# Fitting a minibinder to a Paenibacillus AMP-binding protein

The site on this target, an AMP-binding protein from Paenibacillus, poses a problem of mixed chemistry: greasy side chains lie among polar and charged ones, across helices, strands and loops. A binder must cover the former without burying the latter unpaired. Ours is a 65-residue minibinder.

Target sequence: MMLCETDLFYEGEKSQLLEVFNTTEASYSQETTIYQLFEEQVERTPDHIAVISGTEQVTYRELNARANRLARKLRKLGVTADNRVGLLAERSVEMIAGILGILKAGGAYVPIDPSYPQERITYMLDDSGSQWLVGNGHLLEKTAFAGQKLELREATV

Starting binder: MSASILALLLMAAIALALGGPDEPVDFKLRRRPDDDTPVLEFDDGKPVKTPREVIEELIEEFRRR

Folding the sequences together gives this model.
Amino acid sequence: MMLCETDLFYEGEKSQLLEVFNTTEASYSQETTIYQLFEEQVERTPDHIAVISGTEQVTYRELNARANRLARKLRKLGVTADNRVGLLAERSVEMIAGILGILKAGGAYVPIDPSYPQERITYMLDDSGSQWLVGNGHLLEKTAFAGQKLELREATV
Amino acid sequence: MSASILALLLMAAIALALGGPDEPVDFKLRRRPDDDTPVLEFDDGKPVKTPREVIEELIEEFRRR
């Protein structure tokens, strides 16, 4: 294989990465690609650590299993490719499983910073048209939301 | 596709999930010394880089190898 081919291959990968970062909002095709890439990594290194959060560590296999369980629950609740799912969670292993689970279900997730005032959180959920809200129980309890709520820990076990 | 490229694409996905490439986040994407596989680590202490900055550093590190 010629060095020019190696350089061209590297440039193609760099361009792909830059295109992803120049996207300002979530894209359905990019989100689909993301969970597929994750599943490829799980197949390559299932027992390697994927996420570290404080004292908690999870492997690619365990993270994938948690995400799959959430995805099944979301699909049972009716999530499809045109649906938005709010994600209201503190930074954690469960949050990453939540992101992957929503993507695996085919939905578009709407990330919501839990540090925002409750009025702003409710506005963002209304403005996005989210029909489901996934997150930590203590955050869900204090959030006014008319759609369906799903606790991350309960949904990923 | 190489493990390094998969790691960068996964990090890009997470960055978009967390609000876009130019919003600061408090996590790191690291390569473990022993197995060179990507690990996402949350860090709650220091001012953090944007996902764009983290990915640019990884690309530069990859080029040095």

All structures and binding outcomes here are computational estimates, and none has been measured. Each mutant is built from, and compared with, the best design so far, called the parent sequence. Mutations always refer to the binder.

## 1. S2P, L6F, T37N

Problem: The starting binder has no reliable pose, so S2 and L6 in helix 1 and T37 in strand 2 have no known partners. Do S2P, L6F and T37N bring about stronger binding?

Solution: Yes, much stronger binding is predicted, and this mutant becomes the parent sequence. F6 rests against target L37 and R44, N37 meets target H48, and P2 makes no lasting contact. The ring may supply useful packing surface, but no single mutation can be credited.

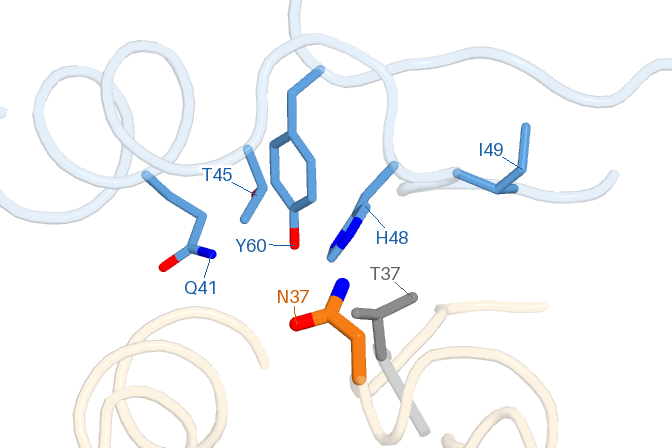
T37N near target Q41, T45, H48 and I49, with the old side chain gray, the new one orange and target residues blue. Throughout, dashed lines are the polar contacts of just the one model drawn; the description keeps to bonds found in a majority of the models.

## 2. A17D, D26P, D35H

Problem: In helix 1, A17 grazes target Q30, I34 and Y109. In the loops, D26 forms a salt bridge with target R91, and D35 lies against target H48. Could A17D, D26P and D35H tighten the hold?

Solution: No, the predicted hold is far looser, and the parent sequence stays. No reliable pose remains. A carboxylate beside the greasy target I34 is one plausible cause.

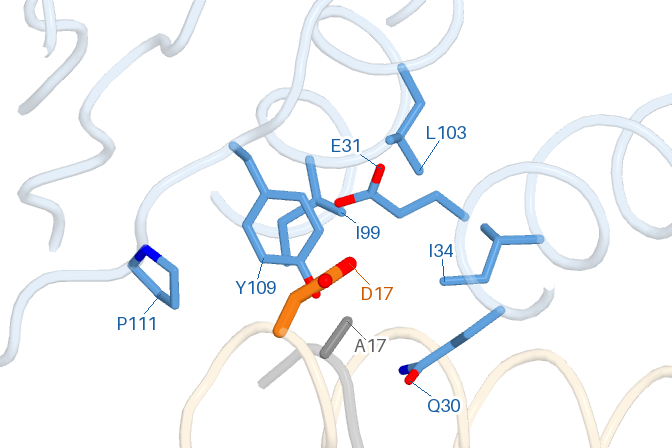
A17D laid onto the earlier pose, near target Q30, I34 and Y109.

## 3. F42L, I59V, R63W

Problem: F42 in strand 2 nestles among target V51, S53, R91, S92, M95 and I96, pairing its backbone with target I52. In helix 2, I59 touches target Y10, K14 and L17, and R63 touches target Y10. With F42L, I59V and R63W, would the complex be more or less stable?

Solution: Far less stable, by prediction, so the mutant is dropped. It has no dependable placement. Leucine and valine may underfill the spaces their larger predecessors occupy, though tryptophan could also contribute.

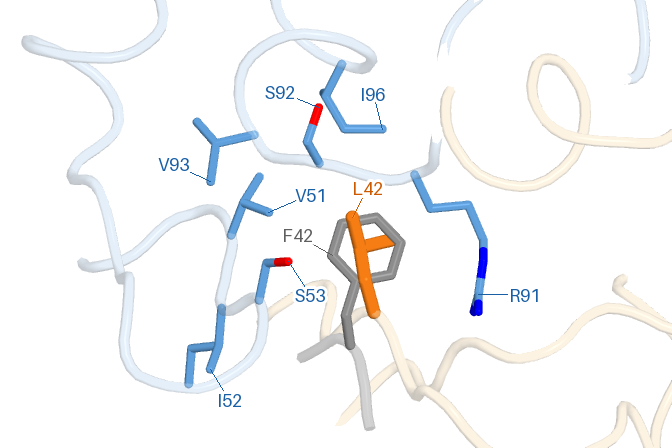
F42L among target V51, I52, R91, S92 and I96.

## 4. D35H

Problem: The loop residue D35 lies against target H48. Does D35H alone tend to improve or spoil binding?

Solution: It tends to spoil predicted binding and is not kept. H35 still meets target H48, and hydrogen bonds appear from binder A7 to target Q41 and binder N37 to target T45. However, binder N37, L40 and R63 lose their packing on target H48, I96 and Y10, respectively. The cost may lie in these wider shifts.

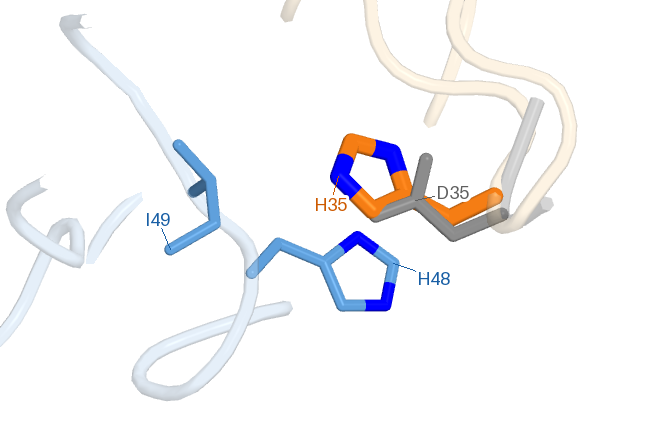
D35H beside target H48 and I49, with the old binder laid onto the new pose.

## 5. A13I, L16I, R65E

Problem: In helix 1, the backbone of A13 hydrogen-bonds to target Q30, and L16 leans on target F21. The terminal R65 touches target T6. Do A13I, L16I and R65E strengthen binding?

Solution: No, predicted binding weakens sharply, and the parent sequence stands. The binder finds no settled position. Isoleucine branches close to the backbone and might crowd this helix face, but the charge reversal is not tested separately.

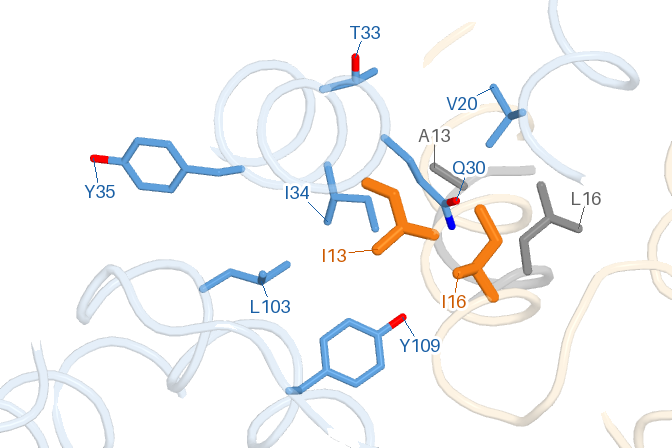
A13I and L16I laid onto the earlier pose, near target V20, Q30 and I34.

## 6. D26Q, R32V, E60M

Problem: D26 pairs with the charge of target R91, R32 in strand 1 rests on target I49, and E60 in helix 2 brushes target Y10. Could D26Q, R32V and E60M give a tighter hold?

Solution: No, the modelled hold is much looser, and none is retained. The pose becomes uncertain. Valine lacks arginine's reach, and all three mutations remove charges, but the contacts identify no culprit.

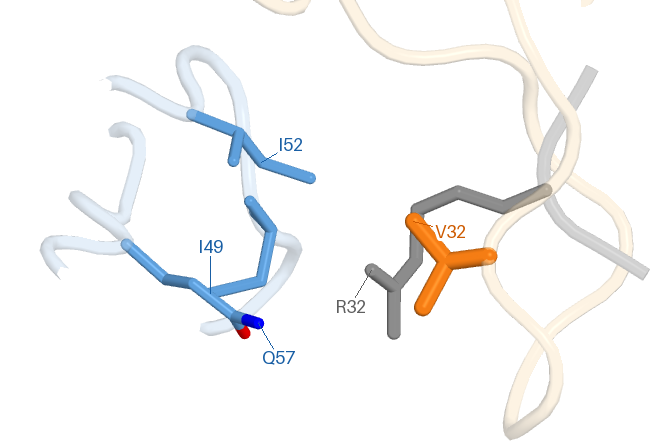
R32V laid onto the earlier pose, near target I49, I52 and Q57.

## 7. L9V, L16S, A17L

Problem: Along helix 1, L9 touches target L17, L16 touches target F21, and A17 skims target Q30, I34 and Y109. Would L9V, L16S and A17L make the complex more or less stable?

Solution: Much less stable in the prediction, so the parent sequence remains. V9 meets target L17 and L37, S16 meets target F21 and T24, and L17 presses on target I34 and Y109. Meanwhile binder L40 loses target I96, and binder F42 loses target V51. Redistributing bulk along the helix may unseat the strand.

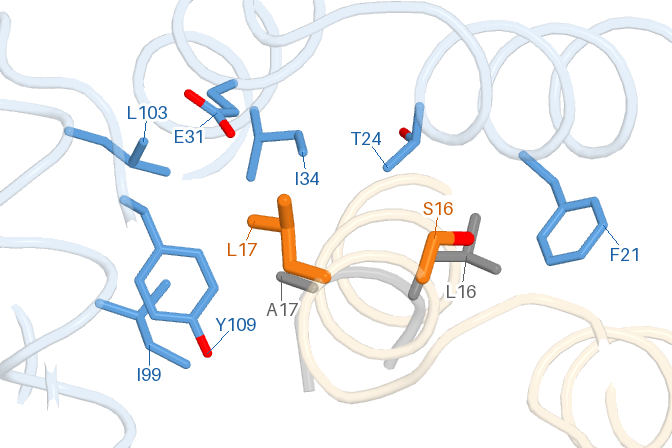
A17L and L16S near target F21, T24, I34 and Y109.

## 8. F6N, D26S, E56D

Problem: F6 lies on target L37 and R44, D26 holds its salt bridge to target R91, and E56 in helix 2 has no steady partner. Do F6N, D26S and E56D improve or spoil binding?

Solution: They improve predicted binding, giving a new parent sequence. N6 packs against target L37 and E40 and hydrogen-bonds to target Q41 and the backbone of target L37. An amide, both donor and acceptor, plausibly suits this polar edge, although the mutations arrive together. S26 and D56 make no lasting contact, so the salt bridge is dispensable here.

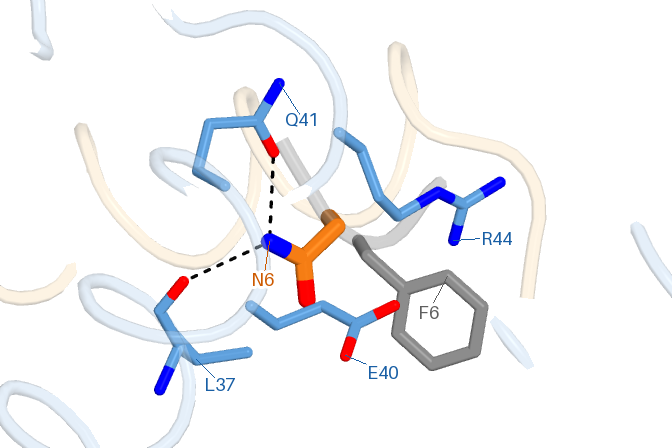
F6N beside target L37, E40, Q41 and R44.

## 9. N6R, P24E, E41F

Problem: N6 hydrogen-bonds to target L37 and Q41, the loop residue P24 grazes target R91, and E41 in strand 2 rests on target I52. Do N6R, P24E and E41F bring stronger binding?

Solution: No, computed binding weakens greatly, and the mutant is set aside. No trustworthy pose emerges. Arginine is probably too long to reproduce asparagine's hydrogen bonds, though either companion mutation could matter.

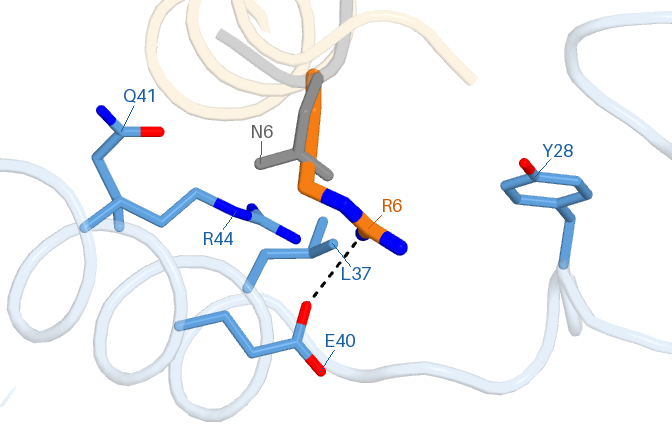
N6R near target L37, E40, Q41 and R44.

## 10. E41Y, E53F, I59L

Problem: E41 touches target I52. In helix 2, E53 has no regular partner and I59 contacts target L17. Could E41Y, E53F and I59L tighten the hold?

Solution: No, a far looser hold is expected, and the parent sequence is unchanged. The pose is again unresolved. This mutant and the previous one both put a ring at position 41, a suggestive but unproven link.

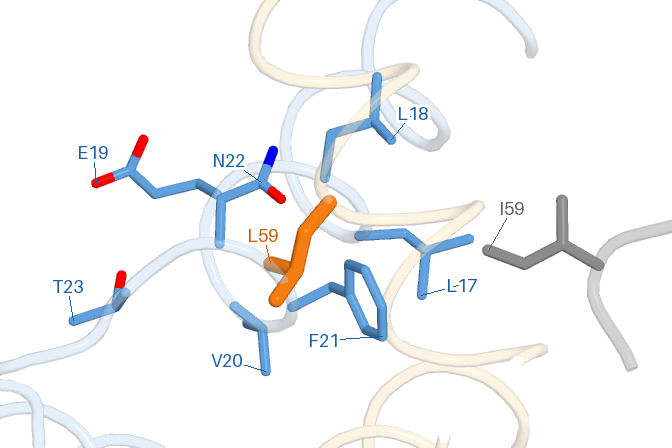
I59L laid onto the earlier pose, near target L17, V20 and F21.

## 11. N6F

Problem: N6 packs on target E40 and hydrogen-bonds to target L37 and Q41. With N6F alone, would the complex be more or less stable?

Solution: Far less stable, as modelled, so N6 stays. The mutant has no reliable pose, likely because a phenyl ring cannot replace the amide's hydrogen bonds. An earlier parent sequence docks with F6, so the size of the penalty apparently depends on the rest of the binder.

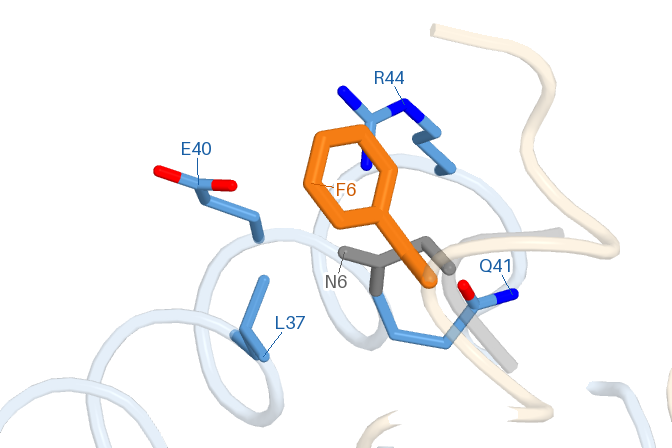
N6F near target L37, E40, Q41 and R44.

## 12. D35H

Problem: In the current parent sequence, D35 both touches and hydrogen-bonds to target H48. Does D35H tend to improve or spoil binding here?

Solution: It seems to do neither in the prediction, and D35 is kept. H35 packs on target H48 and bonds to the backbone of target I49, while binder F42 regains target S53. Trading one hydrogen bond for another may explain why it costs less than in mutant 4.

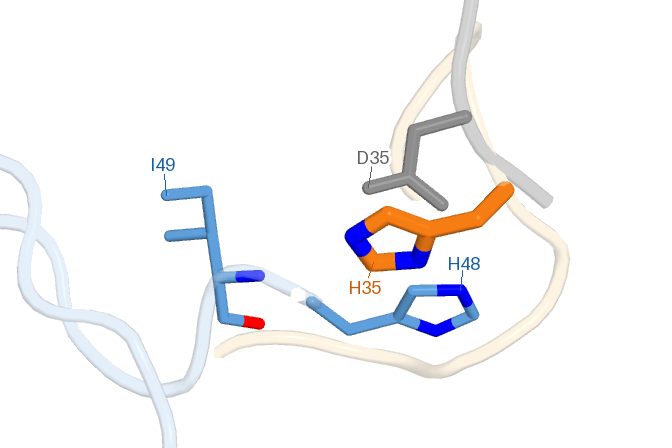
D35H beside target H48 and I49.

## 13. L16F, L18Y, N37E

Problem: L16 leans on target F21. L18 packs against target M95 and I96, its backbone bonded to target R91. N37 hydrogen-bonds to target T45 and H48. Do L16F, L18Y and N37E strengthen binding?

Solution: No, predicted binding is much weaker, and all are discarded. No convincing placement survives. The rings may overfill their spaces, and glutamate cannot donate hydrogen bonds as asparagine does.

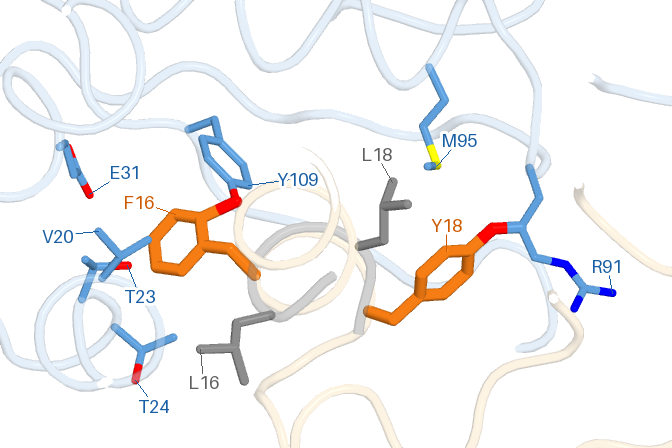
L16F and L18Y near target V20, T24, R91 and M95.

## 14. A3E

Problem: A3, near the start of helix 1, touches target R44. Could A3E give a tighter hold?

Solution: Yes, a tighter hold is predicted, and this becomes the parent sequence. E3 also packs on target R44. Their opposite charges may help, although no salt bridge appears. Binder R32 and N37 regain packing on target I49 and H48, respectively, while binder M11 loses target Y60 and binder D35 largely releases target H48.

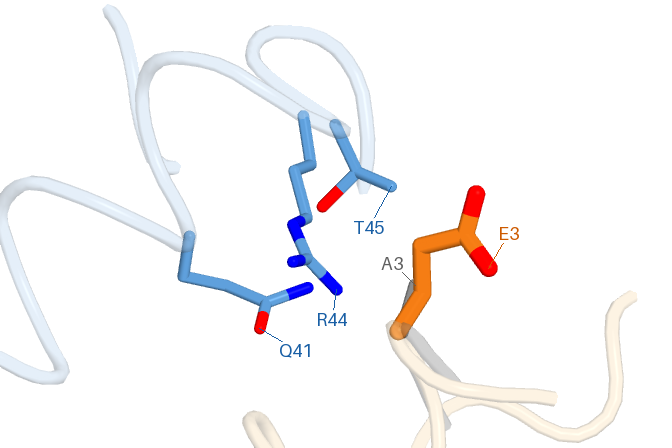
A3E near target Q41, R44 and T45.

## 15. N6F, A17D, D35H

Problem: N6 bonds to target L37 and Q41, A17 rests on target Y109, and D35 just brushes target H48. Would N6F, A17D and D35H make the complex more or less stable?

Solution: Much less stable, by computation, and the parent sequence holds. There is no dependable pose. Losing the amide could suffice, as mutant 11 suggests, and a charge against target Y109 may add to the cost.

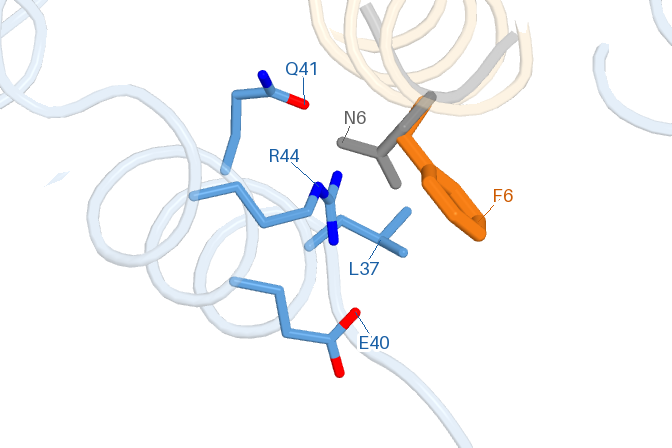
N6F alongside target L37, E40, Q41 and R44.

## 16. N6F, D35H, K46P

Problem: N6 bonds to target L37 and Q41, D35 grazes target H48, and the loop residue K46 has no steady partner. Do N6F, D35H and K46P improve or spoil binding?

Solution: They spoil predicted binding badly and are not adopted. F6 lies on target R44 without asparagine's hydrogen bonds, H35 meets target H48 and bonds to the backbone of target I49, and P46 makes no lasting contact. Binder E3, L9 and L10 lose target R44, L37 and Y60, respectively, suggesting that helix 1 sits less well.

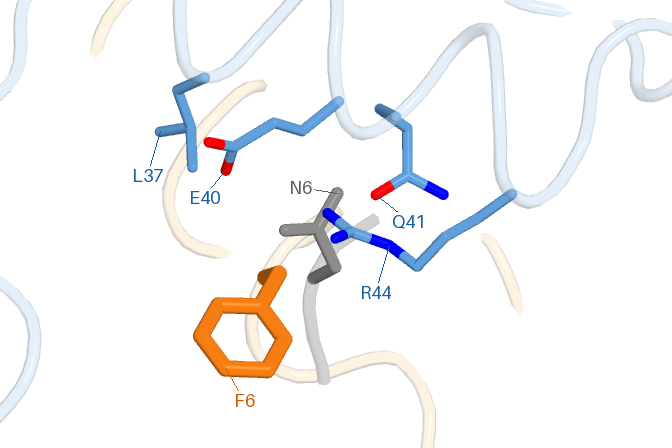
N6F with target L37, E40, Q41 and R44.

## What this target wants

The best design is mutant 14, which carries S2P, A3E, L6N, D26S, T37N and E56D. It has a confident modelled interface and is predicted to bind far better than the start.

Final binder: MPESINALLLMAAIALALGGPDEPVSFKLRRRPDDDNPVLEFDDGKPVKTPREVIDELIEEFRRR

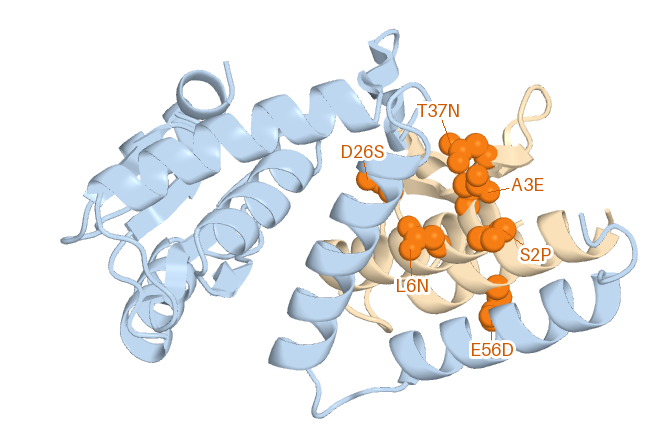
The whole final complex, with the target pale blue, the binder pale orange and side chains that differ from the start as orange spheres.

The predictions favor a greasy helix with a polar end. Binder L9, L10, I14, L16 and L18 cover a surface including target L17, F21, L37, F38, M95 and I96, with small alanines at positions 13 and 17 facing target I34 and Y109. At the polar end, single mutations support asparagine at position 6, bonding to target L37 and Q41, and glutamate at position 3, beside target R44.

The favored design also pairs strands: the backbones of binder L40 and F42 bond to target A50 and I52, with the F42 ring among target V51, V93 and I96. Binder N37 offers an amide by target H48 and I49, while binder I55, I59 and R63 pack on target F21, L17 and Y10, respectively.

The predictions disfavor returning phenylalanine to position 6 and show no gain from histidine at 35. More tentatively, since these mutations come only in groups, they argue against charge at 17, rings at 41, reshaping the side chains at 13, 16 and 18, and shrinking F42.